Student: The target is the motility quorum-sensing regulator MqsR from Gammaproteobacteria: MDNSMSESRRPSYNLNDIKKAFNNEHKLRMTVSAKQGQLALGFSDHDVVEAIQSLTSTDFYKSMAPVTPGFTAWQDVYKANFKGVHLYIKFQVNTYGELILSFKEK

The starting nanobody is: QVQLVESGGGLVQPGGSLRLSCAASGFTISDHIQIWVRQAPGKGPEWIAYINPNGGPYRDDSTKGRFTISRDNAKNTLYLQMTSLKPEDTALYYCARLSIVLASFDYRGPGTQVTVSS

Structure prediction before any mutation:
Amino acid sequence: MDNSMSESRRPSYNLNDIKKAFNNEHKLRMTVSAKQGQLALGFSDHDVVEAIQSLTSTDFYKSMAPVTPGFTAWQDVYKANFKGVHLYIKFQVNTYGELILSFKEK
Amino acid sequence: QVQLVESGGGLVQPGGSLRLSCAASGFTISDHIQIWVRQAPGKGPEWIAYINPNGGPYRDDSTKGRFTISRDNAKNTLYLQMTSLKPEDTALYYCARLSIVLASFDYRGPGTQVTVSS
Repeated sequence: MDNSMSESRRPSYNLNDIKKAFNNEHKLRMTVSAKQGQLALGFSDHDVVEAIQSLTSTDFYKSMAPVTPGFTAWQDVYKANFKGVHLYIKFQVNTYGELILSFKEK
Repeated sequence: QVQLVESGGGLVQPGGSLRLSCAASGFTISDHIQIWVRQAPGKGPEWIAYINPNGGPYRDDSTKGRFTISRDNAKNTLYLQMTSLKPEDTALYYCARLSIVLASFDYRGPGTQVTVSS
């Protein structure tokens, strides 16, 4: 198995800090694909904030190394069930030190 | 109190090597994202490399693999190994701790000067 520690069971980001970073709709920073997915699901910005605030440590799935070299930090992935939808929610710091969220239905 | 103190800078000839150290106190470095940043006179800060709690080090492609970030958790110390140094690497080098809540660095050290010159 050629696994060079590309995944971890330990989060890269503290969940309470994630919740503080995204504790109102005006603080959301989303990938383009996440915004498209939000609109397709009919979720408001408040719904996205609520989904993040509802996360618990048991929702944590894994942390993943960045797949493309550069100034991209590790990625934390959560599995959540929110309003009947199964979501993968991902958090990652960009090259400016800003936490960015993305998600997709699955 | 949180403190970061860099050392290991100095004058080095082109093609030389240096290892910078960043001694941390007041927090456990393996619980945080740590970064090396450099700033040359008249230029903005340039991110060199990251290391996060769970991952291996990341490098800025601008150094073309010449710089490697690492840490020693027992000594609570961050390192930057620099090789094949060039005059354009001349800068103040400092380490910093990222706060995702502030979307910026909450603590950084005073830096250590690296000068690459014949």

Tutor: None of these binders has been made or assayed, so every structure and effect on binding is a prediction.

Student: Numbering sequentially along each chain, what does P53L in the binder's CDR2 do?

Tutor: It is predicted to improve binding. Proline only grazes the target's R10 and S12, whereas leucine rests against S12, Y13 and N14 and forms a backbone-to-backbone hydrogen bond with S12. Unlike proline, leucine has a backbone NH to donate, which may help. The binder's N52 also shifts from target W74 to S12, while binder S30 and D31 lose their hydrogen bond and salt bridge to target R10. This variant becomes the parent sequence.

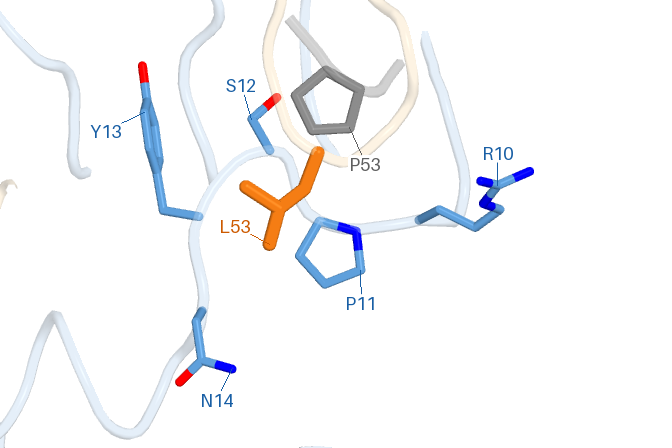
P53L beside target residues R10 to N14, with the old side chain gray, the new one orange and the target's residues blue. Only one of the repeated predictions is pictured each time, with dashes for its possible hydrogen bonds; some don't hold up in repeat predictions, and the text doesn't count them.

Student: What about N52Q in CDR2 together with L98S in CDR3?

Tutor: That variant scores far below the parent sequence. In the parent, N52 hydrogen-bonds to the target's S12 and L98 lies against the target's G97. Lengthening the amide or shrinking the leucine could disturb those contacts, but no reliable bound structure emerges, and the pair alone cannot separate the effects.

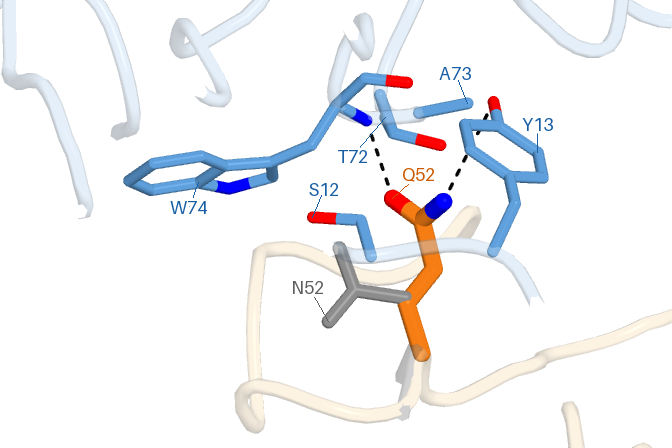
N52Q with target residues S12, Y13, T72, A73 and W74.

Student: And P57L in CDR2 with V101W in CDR3?

Tutor: Computed binding goes down sharply. The parent's P57 makes a backbone hydrogen bond to target W74, and V101 sits against D17 and K20 on a target helix. Tryptophan may be too bulky there, but the variant's placement is uncertain and either mutation could be responsible.

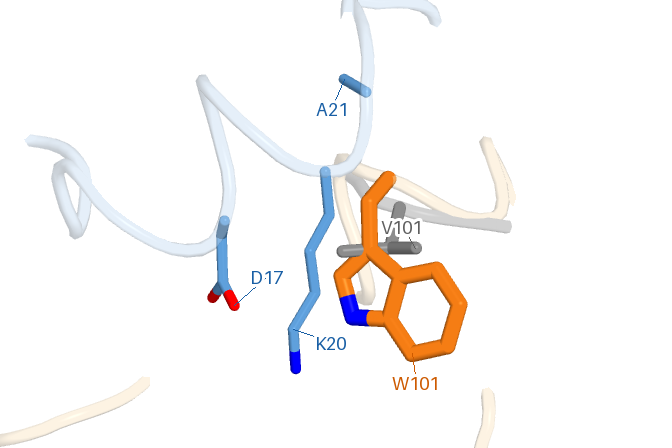
V101W next to the target's D17, K20 and A21.

Student: How does Y50F in CDR2 fare alongside A103L in CDR3?

Tutor: It ranks much lower. Before the change, Y50 just brushes the target's V93 and A103 fits against the target's E98. One mutation removes a hydroxyl, and the other puts a larger hydrophobic group near an acidic residue. Without a dependable model of the complex, I can't say which matters.

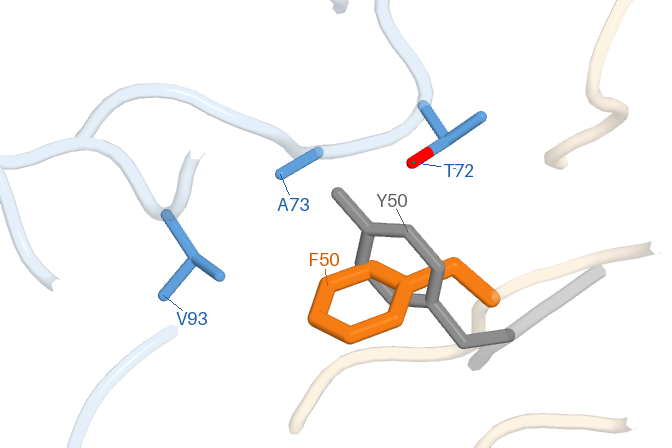
Y50F near T72, A73 and V93 of the target.

Student: What happens with N52W?

Tutor: It ranks about level with the parent sequence, which stays in place. Tryptophan trades the hydrogen bond to target S12 for one to Y13 and spreads over S12, Y13, A73 and W74. Binder N54 also settles against S12. However, binder L53 loses its backbone bond to S12 and framework residue W47 leaves target Y96, so gains and losses may cancel.

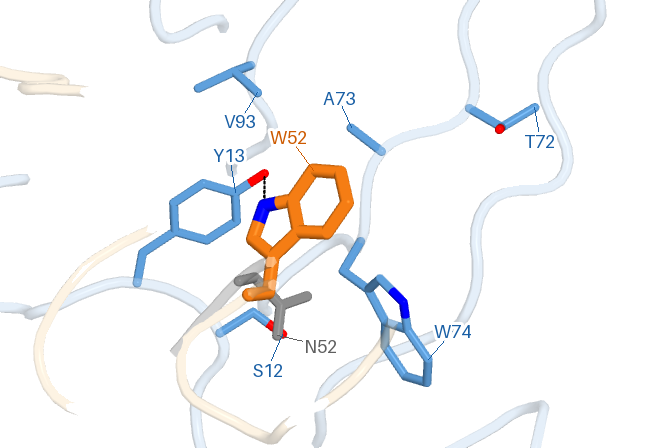
N52W among target residues S12, Y13, A73 and W74.

Student: And N52Q by itself?

Tutor: This mutation is predicted to impair binding. Glutamine still touches the target's S12 but no longer hydrogen-bonds to it, bonding instead to Y13 and the backbone of W74. Binder Y50 also gains contact with target F71. These contacts don't readily explain the decline, a reminder that new hydrogen bonds need not mean a better fit.

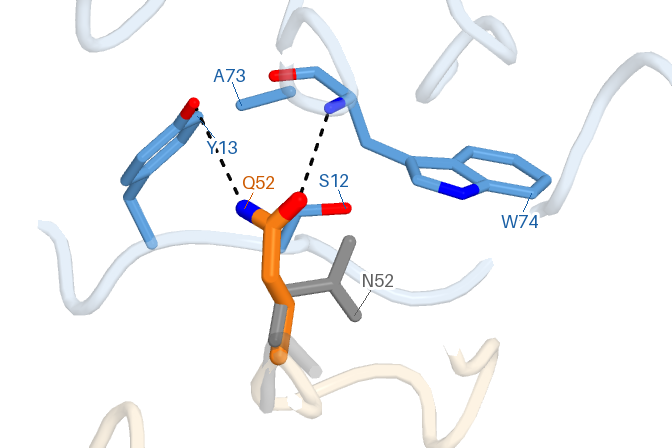
N52Q with the target's S12, Y13, A73 and W74.

Student: Further along CDR2, what does Y58Q do?

Tutor: Computed binding is essentially unchanged. Tyrosine leans on the target's T72, while glutamine only skims T72 and W74. The ring's contact therefore seems to contribute little. The mutation is not carried forward.

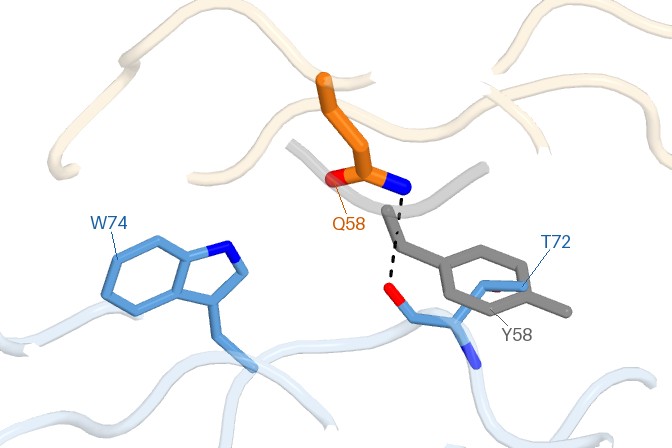
Y58Q near target T72 and W74, with the old binder laid onto the new pose.

Student: What if the binder takes Y50H?

Tutor: The variant scores below the parent sequence. In place of tyrosine's faint contact with target V93, histidine lies against target T72 and A73 and hydrogen-bonds to the T72 backbone. Burying a polar ring may cost more than that bond returns, but the contacts alone give no clear reason.

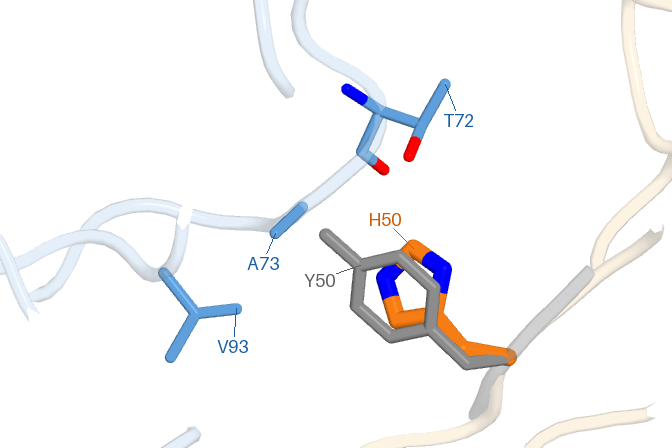
Y50H alongside target residues T72, A73 and V93.

Student: How about G56V, also in CDR2?

Tutor: It ranks far lower. Glycine makes only glancing contact with the target's W74, and the valine variant has no trustworthy binding pose. Glycine takes little room and allows backbone angles that a branched residue resists, and the loop may depend on either property.

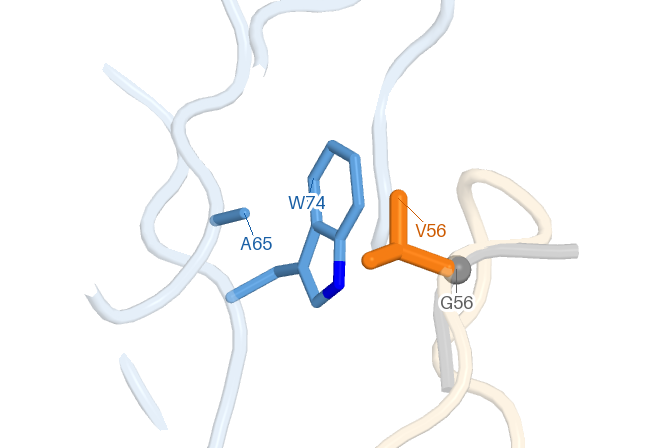
G56V near target A65 and W74, with the variant laid onto the earlier design's pose.

Student: What comes of combining L53S and L98E?

Tutor: The pair is predicted to impair binding severely. In the parent sequence, L53 covers target S12, Y13 and N14, and L98 meets target G97. Serine offers much less nonpolar surface, and glutamate may bring a negative charge close to the target's E98. Both explanations are tentative, since the mutations come together and the complex cannot be modelled reliably.

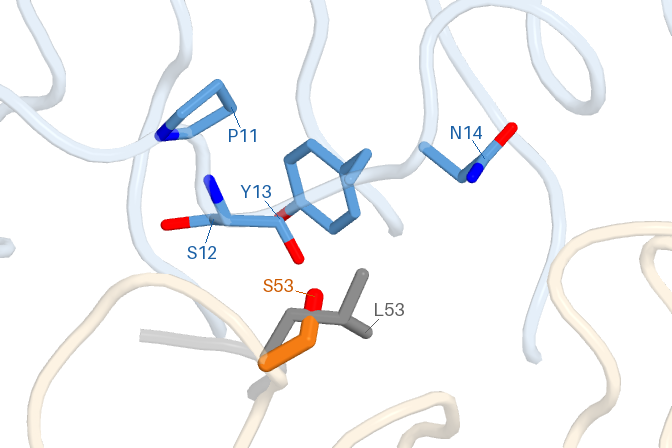
L53S beside target P11 to N14, with the variant superimposed on the earlier design's pose.

Student: And Y50K with P57T?

Tutor: Computed binding goes up. Where tyrosine hardly reaches the target's V93, lysine hydrogen-bonds to the backbone of V93 and N94, as suits a flexible chain ending in an amino group. Threonine keeps proline's backbone bond to target W74. Elsewhere, binder N54 gains a hydrogen bond to target S8, and binder W47 loses contact with target Y96. Lysine is a tempting explanation, but replacing proline could also relax the loop, so neither gets sole credit. Both join P53L in the parent sequence.

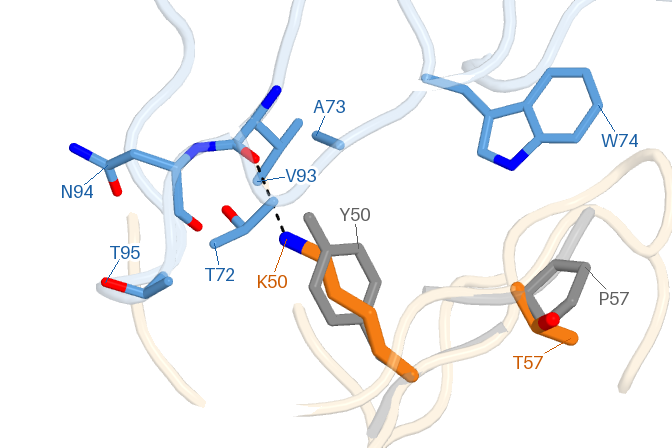
Y50K and P57T with target residues T72 to W74 and V93 to T95.

Student: What does the reversal K50Y do when paired with N54H?

Tutor: That variant scores far below the new parent sequence. Tyrosine gives up lysine's bonds, instead touching target A73 and bonding to the W74 backbone. The parent's N54 hydrogen-bonds to target S8, R10 and S12, but histidine keeps only the bond to S12, despite lying against that loop and W74. Binder L53 also loses its backbone bond to S12. The lost polar network plausibly outweighs new contacts from binder L98 and I100 to target V93 and Y13, respectively.

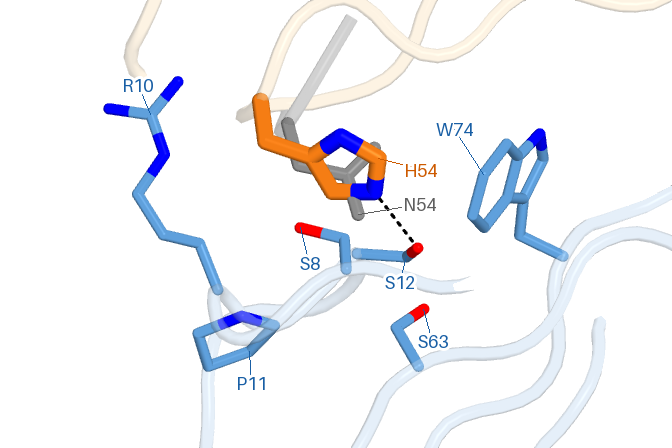
N54H among the target's S8, R10, S12 and W74.

Student: Back in CDR3, how does V101M compare?

Tutor: It ranks much lower. Valine fits against the target's helical D17 and K20, whereas the methionine variant cannot be placed with confidence. A short, branched side chain may suit that surface better than a long, flexible one, which would also fit the result for the pair containing V101W.

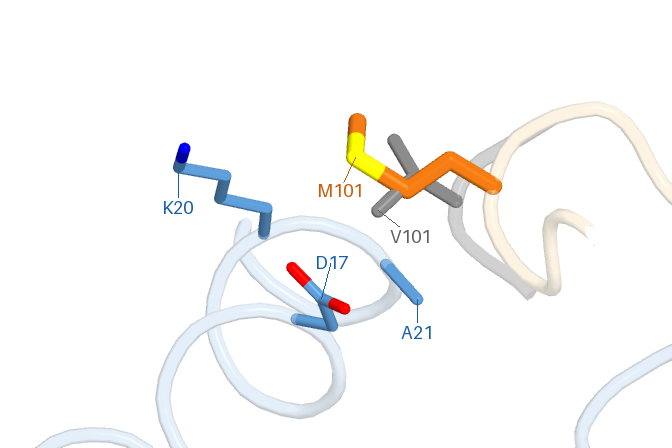
V101M beside target residues D17, K20 and A21.

Student: What about N54Y and G56R together?

Tutor: Computed binding goes down steeply. Tyrosine removes the amide that bonds into the target's loop from S8 to S12, and arginine puts a long, charged chain where glycine sits close to target W74. Either could disrupt CDR2, and there is no credible bound model to distinguish them.

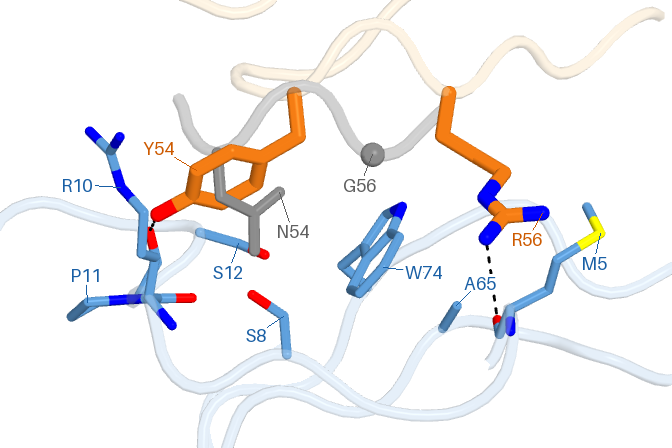
N54Y and G56R with target residues including S8, R10, S12 and W74.

Student: What is the effect of I100H in CDR3?

Tutor: It is predicted to impair binding greatly. Isoleucine nestles among the target's D17, I18, V93 and L99, a mostly hydrophobic patch where helix meets strands. A flat, polar histidine probably fills that space poorly, although the variant's own contacts are too uncertain to describe.

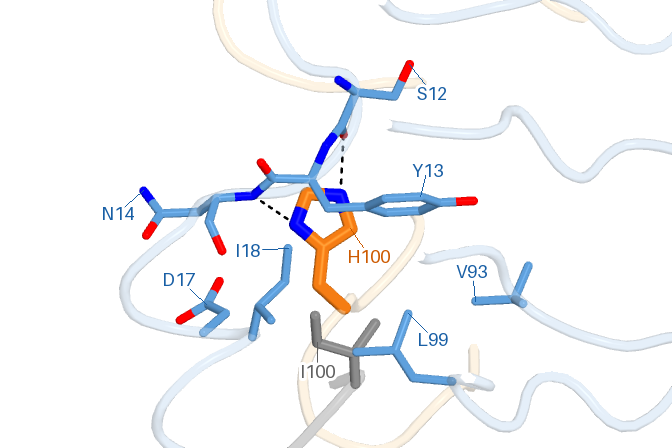
I100H amid target residues including D17, I18, V93 and L99.

Student: And N54H alone, with K50 left in place?

Tutor: It scores far below the parent sequence, with no convincing bound arrangement. So this mutation is damaging even without K50Y. Asparagine's compact amide appears to match the hydrogen-bonding groups of target S8, R10 and S12 in a way that the larger rings cannot.

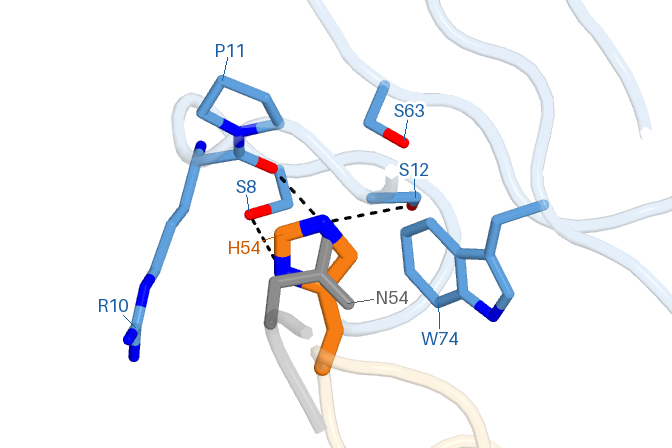
N54H near S8, R10, P11 and S12 of the target.

Student: What does G56E do?

Tutor: Computed binding goes down a long way. Glycine's light touch on target W74 gives way to a complex too uncertain to interpret. Valine and glutamate each do harm alone, and the pair containing arginine also fares badly, so limited space or backbone geometry is a likelier cause than charge.

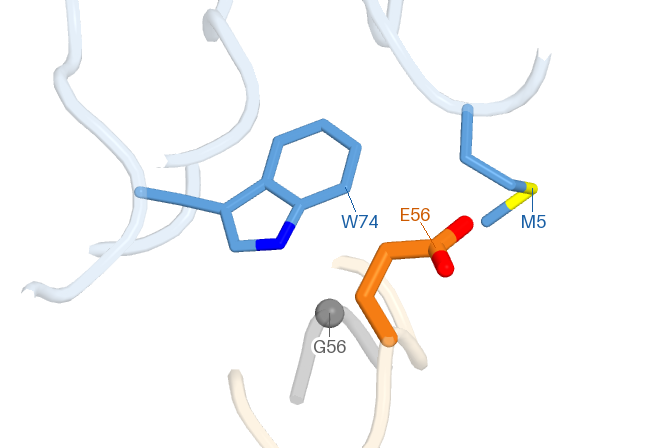
G56E with the target's M5 and W74.

Student: How does L98H turn out?

Tutor: It scores about the same as the parent sequence and is not kept. Like leucine, histidine rests on target G97, and it adds a hydrogen bond to that residue's backbone. Meanwhile, binder K50 loses its bond to target N94, and binder N54 its bond to target S8, perhaps offsetting the gain.

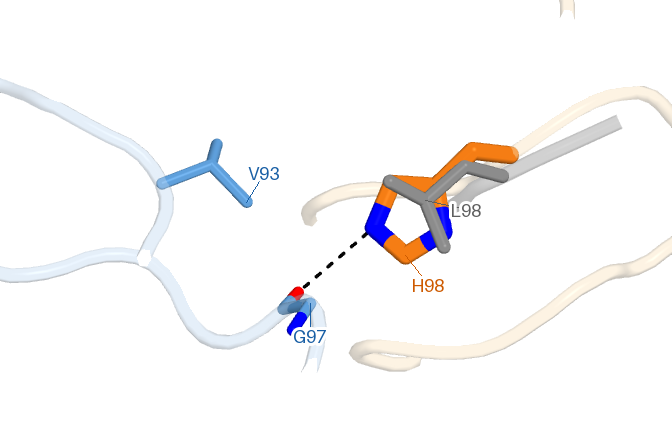
L98H next to target V93 and G97.

Student: What does N52W do in the parent sequence that now carries K50 and T57?

Tutor: Here it ranks higher and is carried forward. Tryptophan again replaces asparagine's bond to target S12 with one to Y13, its broad ring spanning S12, Y13, A73 and W74. Binder N54, L98 and I100 gain contact with target S12, V93 and Y13, respectively. Hydrogen bonds are lost from binder K50 to target N94, L53 to S12, and N54 to S8. Since the same mutation is neutral with Y50 and P57, its benefit seems to depend on its neighbours, possibly through the closer fit of CDR3.

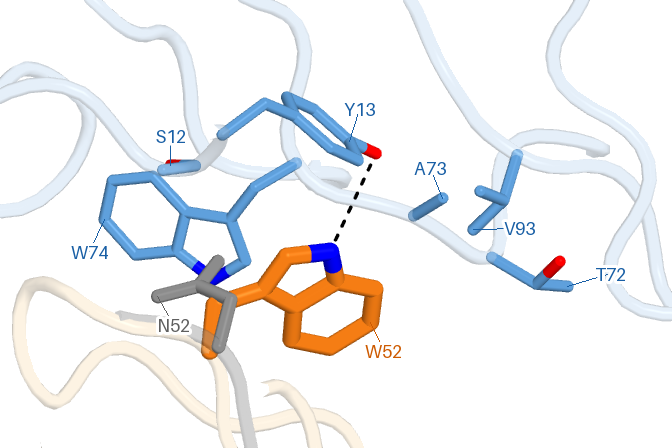
N52W surrounded by the target's S12, Y13, A73, W74 and V93.

Student: Which variant is best overall?

Tutor: The one with Y50K, N52W, P53L and P57T ranks far higher than the starting nanobody, and its interface is predicted with confidence. Its sequence is: QVQLVESGGGLVQPGGSLRLSCAASGFTISDHIQIWVRQAPGKGPEWIAKIWLNGGTYRDDSTKGRFTISRDNAKNTLYLQMTSLKPEDTALYYCARLSIVLASFDYRGPGTQVTVSS

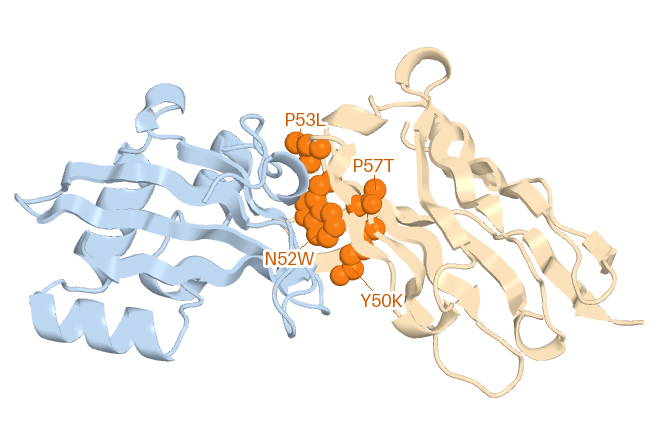
The whole final complex, with the target pale blue, the binder pale orange and side chains that differ from the start as orange spheres.

Student: So what does this target want from a binder?

Tutor: The predictions favor a CDR2 that bridges the target's loops around S12 and W74. On the binder, that means a broad aromatic W52, a nonpolar L53 and a small, hydrogen-bonding N54, with glycine kept at 56. K50 and T57 are favored as a pair and provide the setting in which tryptophan helps, though K50 is not among the main final contacts and T57 bonds through its backbone.

In CDR3, they favor a hydrophobic I100 against the target's I18 and L99, and a compact V101 against its D17 and K20. Binder I33 and A103 touch target Y13 and E98, respectively, but neither is varied alone. Binder positions 58 and 98 have some freedom, accepting glutamine and histidine, respectively.

The changes to avoid, according to the predictions, are rings at binder position 54, side chains at 56, histidine at 100 and longer residues at 101. H50 and Q52 are also disfavored where tried, despite their new hydrogen bonds, so a polar group seems worthwhile only when it also fits its surroundings.